Scientist: What surface of the target does this binder cover?

Colleague: A patch of loops, strands and a short helical stretch on a histidine kinase from Oxalobacteraceae, mixing hydrophobic and charged side chains. The structures are modelled, and every binding outcome is a prediction drawn from them, with nothing measured.

Scientist: Here is the target, possibly one domain of the protein: MRKMKSLFAMLGLMAVFSCATAADRGSADDAVALVKKGISLMQKSGKDNLIQEVNGKNPQVLDRDLYLSVWDLKANVLAHGANARMVGKDIIDLKDADGKAFMKEIVTKAASSNSGWVDYKWVDPISKEIQPKSAYFEKVNDTIVSSGYYKAK

And the starting design, a 63-residue minibinder with two helices: SEESEEEEFIEEIIKSLEKILERLYKILEEFRKSGNEEAAAIIEQIIYYPFALIEILEQLLNQ

Predicted complex (target, then binder):
């Protein structure tokens, strides 16, 4: 019984934090800025340094609810700012809750345009629910750097 | 302590989800090798949810 009450208290506490104001959410422009900051870091200090910063959740590569994802051109996860356990996974075939093959779209667009936007559903760090996300991505050499903002309020 | 027990339980769930992911990728590979693309597409969509759950649970451990 106490274990169940503590688990419910943890979930209740997360719900309270999930009711944070709009100031806790990054905008589309903030997502672009964070990606460009990550690319600048990569160009100054190398790809391995960016990967370490992102996977280690260094505040330098976080902005409120915004985090970076770093992929190779085959959609292998090199870094993930919200879930480092994704690192090393091949997610090219992953489909979101609506059946959208969003990684195939990102890789295809990155090959043709170097940068762009993709909409898909993912876990929202604020609500802890699957929500619509709009992600900016930019390819530099063999690496794709991305950040997305959540449209939920 | 009780807090330490809750963290251990969450970590056990994450490890179980990782094992489920491992098995799902193996099943996906088997369906692709056999040419069963409909089953493969279903697995591709199922794999999404353990990733999402692991991300949520990681956030609980790190708050």
């Amino acid at each position: 019984m106490r274990k169940m009450k503590s688990l419910f208290a943890m979930l209740g506490l997360m719900a309270v934090f999930s009711c944070a104001t709009a100031a806790d959410r990054g905008s589309a422009d903030d997502a672009v800025a964070l990606v460009k900051k990550g690319i600048s870091l990569m160009q100054k200090s190398g790809k391995d340094n960016l990967i370490q910063e992102v996977n280690g959740k260094n505040p330098q590569v976080l902005d409120r609810d915004l985090y970076l994802s770093v992929w190779d051109l085959k959609a292998n996860v090199l870094a993930h700012g919200a879930n480092a356990r994704m690192v090393g996974k091949d997610i090219i075939d992953l489909k979101d809750a609506d059946g959208k093959a969003f990684m195939k779209e990102i890789v295809t667009k990155a090959a043709s345009s170097n940068s762009g936007w993709v909409d898909y559903k993912w876990v929202d760090p604020i609500s802890k629910e699957i929500q619509p996300k709009s992600a900016y991505f930019e390819k530099v050499n063999d690496t794709i750097v991305s950040s997305g903002y959540y449209k939920a309020k | 302590s009780e807090e330490s027990e809750e963290e251990e339980f969450i970590e056990e769930i994450i490890k179980s989800l990782e094992k489920i992911l491992e098995r799902l990728y193996k099943i996906l590979e088997e369906f692709r090798k056999s040419g069963n693309e409909e089953a493969a597409a279903i697995i591709e969509q199922i794999i999404y949810y353990p990733f999402a759950l692991i991300e949520i649970l990681e956030q609980l451990l790190n708050q």

Each mutant is compared with the template, the best design so far. Is binding better after changing the binder's glutamate 2 to arginine?

Colleague: Not better; it is predicted to be about the same. Neither side chain at this end of the first helix holds a steady contact with the target.

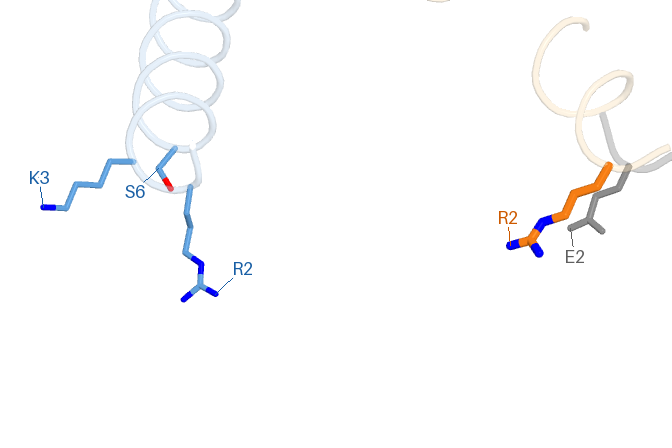
Glutamate 2 to arginine near target Arg2, Lys3 and Ser6, with the old side chain gray, the new one orange and target residues blue. Each close-up shows one of several predicted models, with close polar atoms joined by dashes; the text goes by what most predictions agree on, which may be fewer bonds.

Scientist: How does phenylalanine 51 to valine compare with the template?

Colleague: It probably falls far short. Phe51, on the second helix, rests against target Met86, Lys89, Ile91 and Leu94. The mutant has no reliable placement, presumably because valine is too small to fill that space.

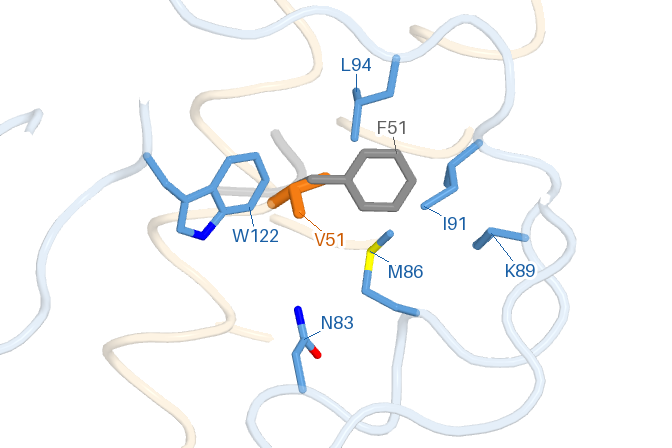
Phenylalanine 51 to valine, with target Met86, Lys89, Ile91 and Leu94.

Scientist: Is lysine 19 to glutamate expected to enhance or reduce affinity?

Colleague: Neither. This first-helix position stays clear of the target with either charge. Binder Gln59 picks up a contact with target Pro125, to no evident benefit.

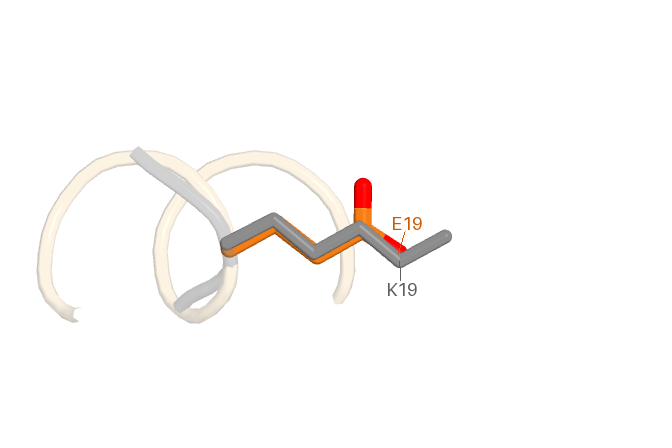
Lysine 19 to glutamate, with no target residue close enough to draw.

Scientist: Should isoleucine 56 to phenylalanine be avoided?

Colleague: Yes, predicted binding drops sharply. Ile56 sits against target Val123, and the mutant's position is uncertain. The ring may be too bulky there.

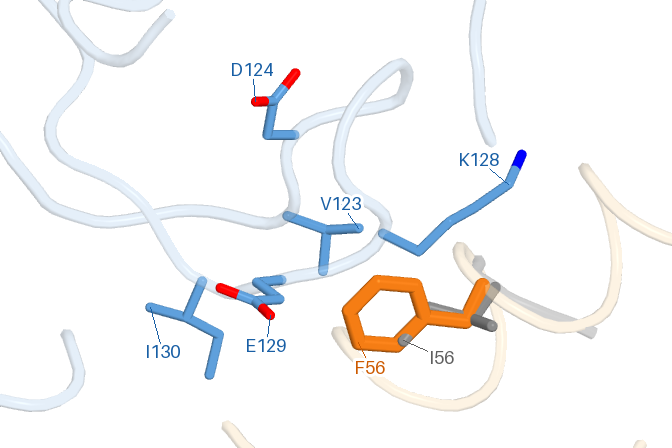
Isoleucine 56 to phenylalanine, with target Val123, Lys128 and Ile130.

Scientist: Does glutamate 2 to histidine improve binding?

Colleague: No, the prediction hardly moves. Like arginine, histidine finds no lasting partner on the target.

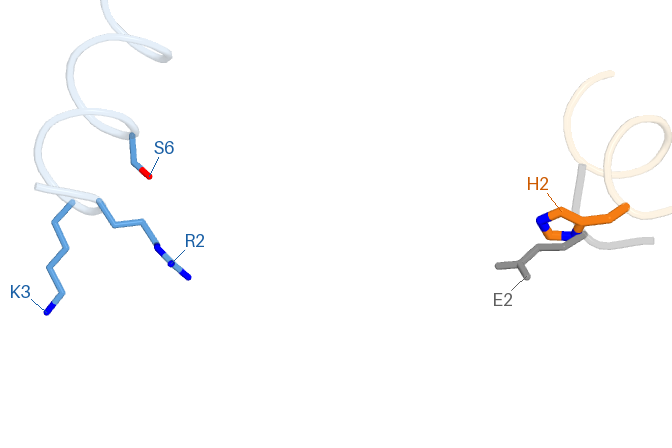
Glutamate 2 to histidine, near target Arg2, Lys3 and Ser6.

Scientist: Evaluate glutamate 44 to leucine, alanine 52 to glycine, isoleucine 54 to valine and asparagine 62 to leucine together.

Colleague: That probably underperforms the template, and its bound arrangement is unclear. Glu44's salt bridge to target Lys95 goes, and Ile54, which leans on target Arg85, shrinks. Ala52 and Asn62 only graze the target, though glycine can weaken a helix. No single substitution can be blamed.

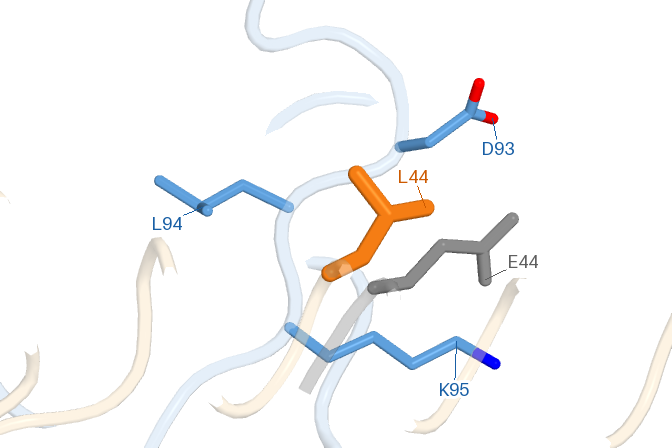
Glutamate 44 to leucine, laid onto the earlier pose, with target Asp93, Leu94 and Lys95.

Scientist: What effect on affinity is expected from glutamate 2 to alanine, glutamate 11 to aspartate, arginine 32 to glutamate and glutamate 55 to leucine?

Colleague: A large reduction, with no dependable complex. Binder Arg32 pairs with target Asp93, which glutamate would likely repel. Shortening Glu11 may strain its salt bridge to target Arg85, and leucine cannot keep Glu55's hydrogen bond to target Trp122. Any of these could contribute.

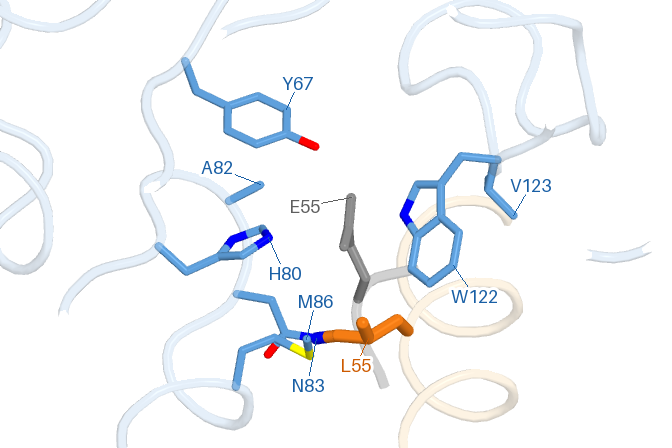
Glutamate 55 to leucine, with target Ala82, Asn83 and Trp122.

Scientist: Should we avoid combining glutamate 11 to methionine, isoleucine 54 to proline, isoleucine 56 to threonine and glutamine 59 to lysine?

Colleague: Yes, predicted binding falls steeply, and the docking is doubtful. Proline could break the second helix, methionine gives up a salt bridge to target Arg85, threonine offers target Val123 less hydrophobic surface, and lysine brings like charge toward target Lys128. Their effects cannot be separated.

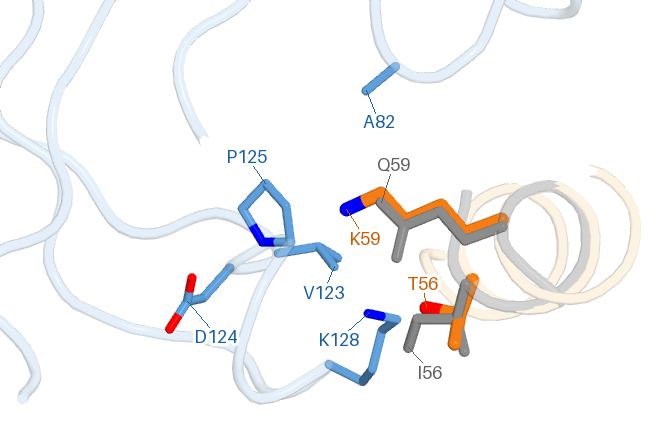
Glutamine 59 to lysine and isoleucine 56 to threonine, laid onto the earlier pose, with target Val123, Pro125 and Lys128.

Scientist: Is binding better with glutamate 18 to histidine?

Colleague: No, it is predicted to be far worse. Glu18 forms a salt bridge from the first helix to target Arg85. The mutant has no convincing bound position, suggesting that mostly neutral histidine cannot replace that charge.

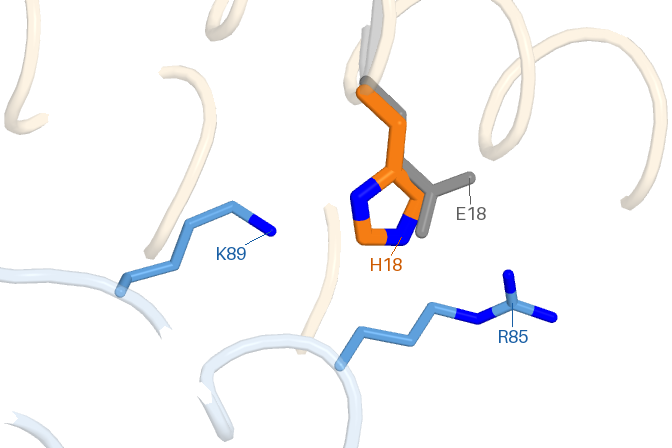
Glutamate 18 to histidine, laid onto the earlier pose, with target Arg85 and Lys89.

Scientist: How does glutamine 59 to tyrosine measure up?

Colleague: It probably outperforms the template, and takes its place. Near the end of the second helix, Gln59 lies against target Lys128, whereas tyrosine meets target Pro125. Aromatic rings stack well on proline, which may explain the gain.

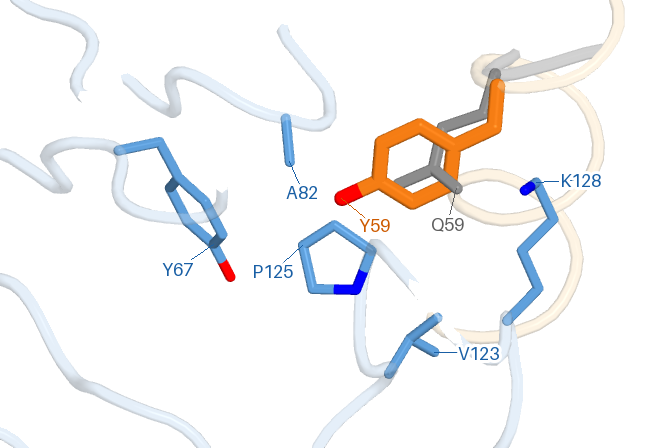
Glutamine 59 to tyrosine, with target Val123, Pro125 and Lys128.

Scientist: Would glutamine 45 to aspartate raise or lower affinity?

Colleague: It is expected to lower it greatly. Gln45 hydrogen-bonds to the backbone of target Ala97, and the mutant cannot be placed reliably. Aspartate is shorter, cannot donate a hydrogen bond and may be repelled by nearby target Asp96 and Asp98.

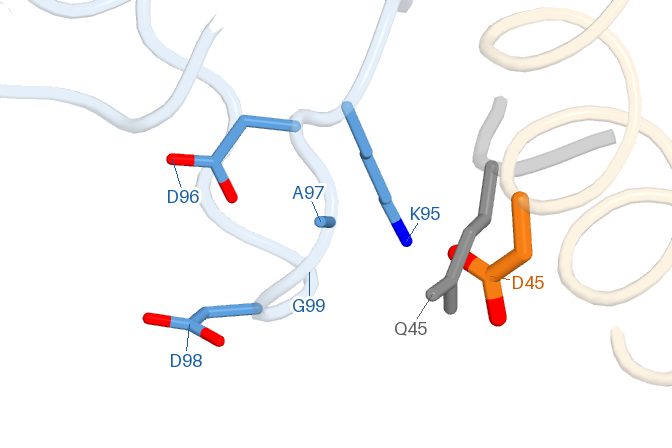
Glutamine 45 to aspartate, with target Asp96, Ala97 and Asp98.

Scientist: Is tyrosine 48 to lysine one to avoid?

Colleague: Yes, predicted binding suffers badly. Tyr48 nestles among target Lys95, Asp96, Ala97, Trp122 and Ile130, and hydrogen-bonds to the backbone of target Lys121. A flexible, charged chain probably cannot replace that ring, and no clear binding mode emerges.

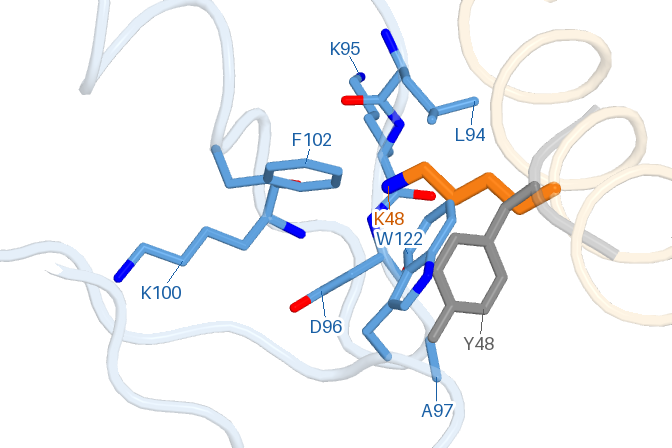
Tyrosine 48 to lysine, laid onto the earlier pose, with target Lys95, Asp96, Ala97 and Trp122.

Scientist: Is binding better after alanine 52 to methionine?

Colleague: Better, yes, as modelled, so it joins Tyr59 in the template. Alanine only brushes target Val123 and Ile130. Methionine settles against both and reaches target Trp122, apparently filling a hydrophobic gap.

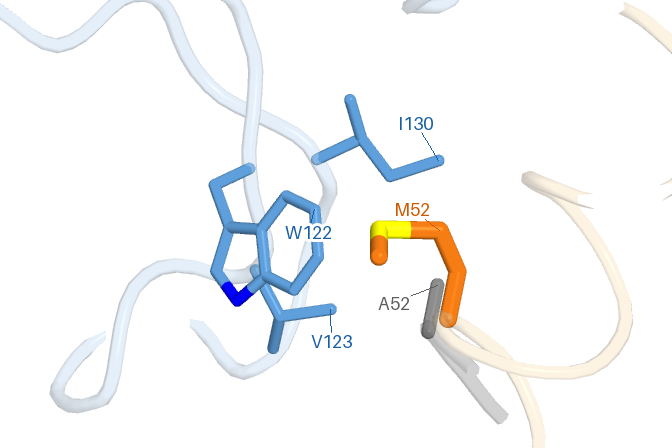
Alanine 52 to methionine, with target Trp122, Val123 and Ile130.

Scientist: Then evaluate methionine 52 to tryptophan.

Colleague: It probably does far worse than the template, with its placement unresolved. The gap that takes a slim, flexible methionine seems too tight for a rigid double ring.

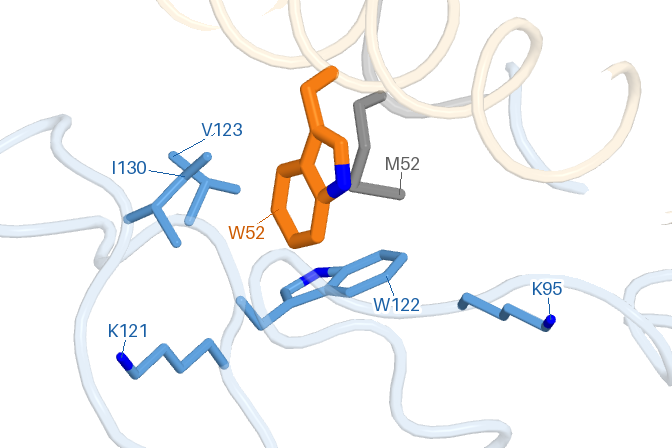
Methionine 52 to tryptophan, with target Trp122, Val123 and Ile130.

Scientist: Do alanine 41 to glycine, glutamate 44 to glutamine, methionine 52 to phenylalanine and glutamate 58 to glutamine together enhance affinity or reduce it?

Colleague: They are expected to reduce it heavily, and the modelled complex is unreliable. The glutamines forfeit salt bridges to target Lys95 and Arg85, phenylalanine may crowd Met52's niche, and glycine may loosen the helix where Ala41 skims target Lys95. The cause remains open.

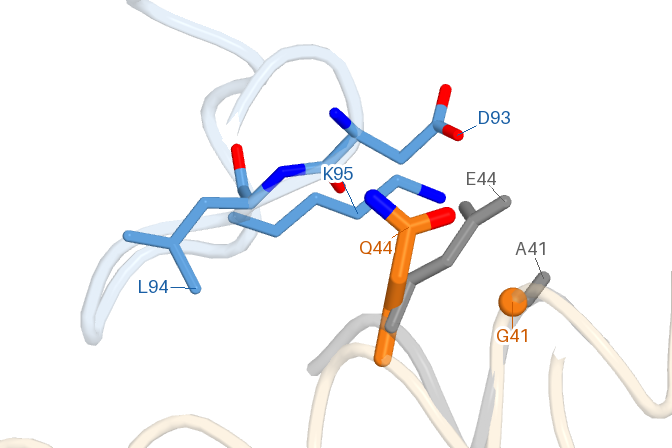
Glutamate 44 to glutamine and alanine 41 to glycine, laid onto the earlier pose, with target Asp93, Leu94 and Lys95.

Scientist: Should methionine 52 to lysine be avoided?

Colleague: Yes, predicted binding plunges, leaving no trustworthy fit. Lysine is similarly slender, but would probably bury a charge among target Trp122, Val123 and Ile130.

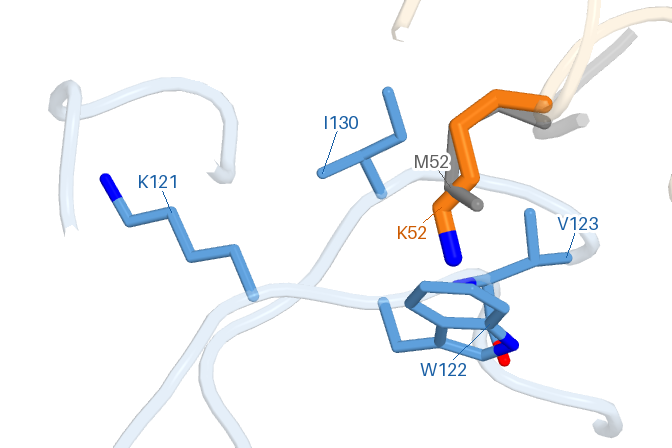
Methionine 52 to lysine, laid onto the earlier pose, with target Trp122, Val123 and Ile130.

Scientist: Is binding better with glutamate 44 to tyrosine?

Colleague: Yes, it is predicted to improve, and this becomes the template. Glu44 pairs with target Lys95 but sits near the like charge of target Asp93. Tyrosine gives up both, lies against target Ile91, Asp93 and Leu94, and hydrogen-bonds to the backbone of target Asp90. Binder Arg32 also gains a salt bridge to Asp90. Since the earlier combinations with leucine or glutamine here fared worse, the ring's contacts may matter beyond removing the charge.

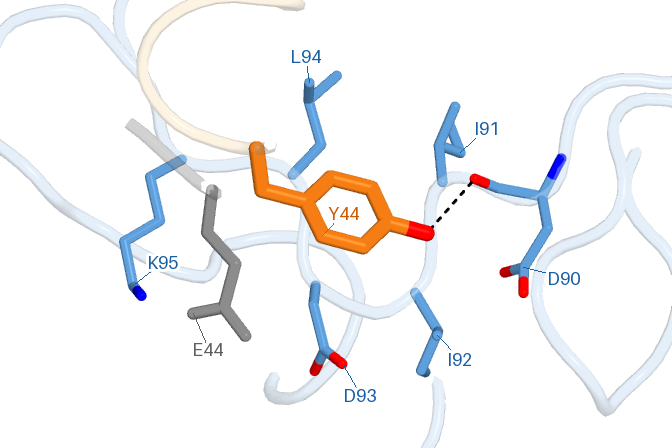
Glutamate 44 to tyrosine, with target Asp90, Ile91, Asp93, Leu94 and Lys95.

Scientist: Assess isoleucine 14 to leucine, alanine 41 to phenylalanine, tyrosine 48 to leucine and phenylalanine 51 to leucine together.

Colleague: That probably underperforms the template. Leu14 still meets target Arg85, and Phe41 finds no steady partner. Leu48 loses the hydrogen bond to target Lys121 and contact with Lys95, Ala97 and Ile130. Leu51 loses target Lys89 and Ile91, though it gains a backbone hydrogen bond to Asn83. Losing the two rings is a plausible cause, but neither change is isolated.

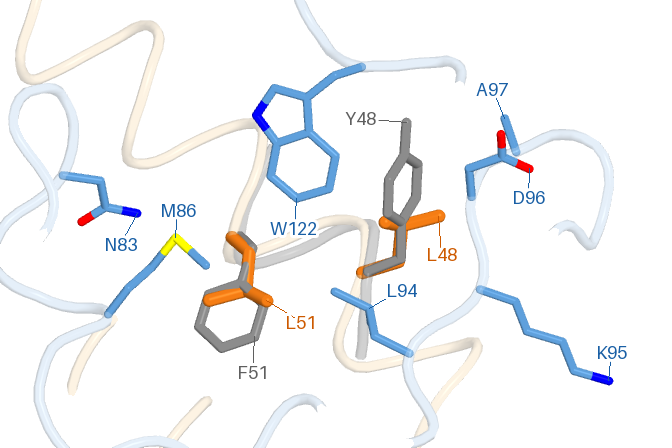
Tyrosine 48 to leucine and phenylalanine 51 to leucine, with target Met86, Leu94, Asp96 and Trp122.

Scientist: And serine 4 to glutamate, glutamate 22 to aspartate, glutamate 55 to threonine and glutamate 58 to methionine: enhancing or reducing?

Colleague: Expected to be enhancing, so all are kept. Position 4 stays off the interface, while Asp22 gains a salt bridge to target Lys89. Thr55 hydrogen-bonds to target Asn83 in place of Trp122. Met58 trades a salt bridge with target Arg85 for packing against Arg85 and Asn83. The credit belongs to the set.

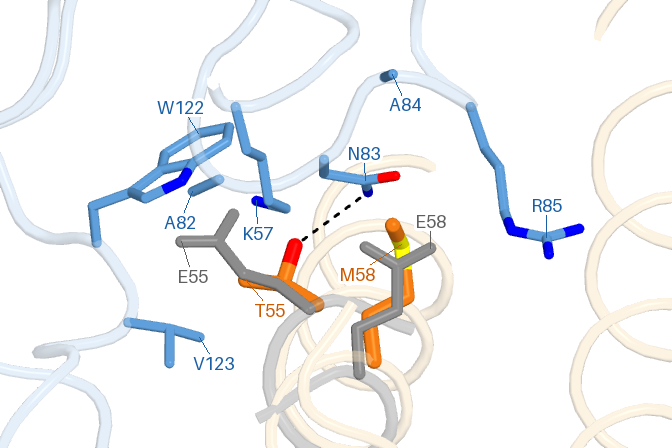
Glutamate 55 to threonine and glutamate 58 to methionine, with target Asn83, Arg85, Trp122 and Val123.

Scientist: Which design is best overall?

Colleague: That last mutant, which also carries Tyr44, Met52 and Tyr59. It is predicted to bind far better than the start, with a confidently modelled interface.

Its sequence is: SEEEEEEEFIEEIIKSLEKILDRLYKILEEFRKSGNEEAAAIIYQIIYYPFMLITILMYLLNQ

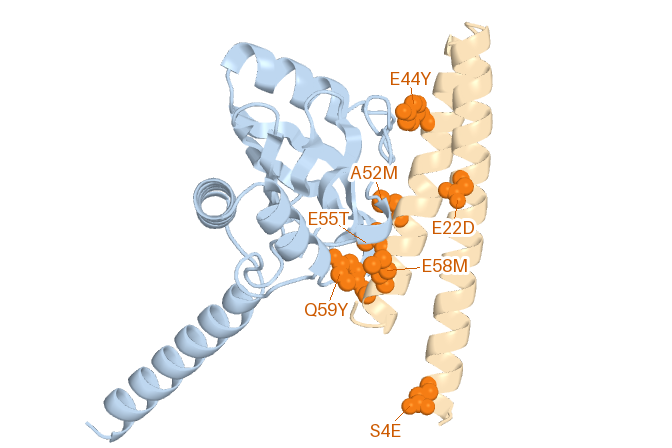
The final complex, with the target pale blue, the binder pale orange and side chains that differ from the start as orange spheres.

Scientist: So what does this target want from a binder?

Colleague: The predictions favor an aromatic-rich second helix: Tyr44 and Phe51 around target Ile91 and Leu94, Tyr48 beside target Trp122, and Tyr59 on target Pro125. Near target Val123, they prefer methionine at 52 and isoleucine at 56. They also favor complementary charges on the first helix, especially Glu18 facing target Arg85. The final design adds support from Glu11, Asp22 and Arg32, facing target Arg85, Lys89 and Asp90/Asp93 respectively, though none is tested alone.

They argue against shrinking Phe51, large rings at 52 or 56, lysine at 48 or 52, aspartate at 45 and histidine at 18. The substitutions tried alone at 2 and 19 make little predicted difference.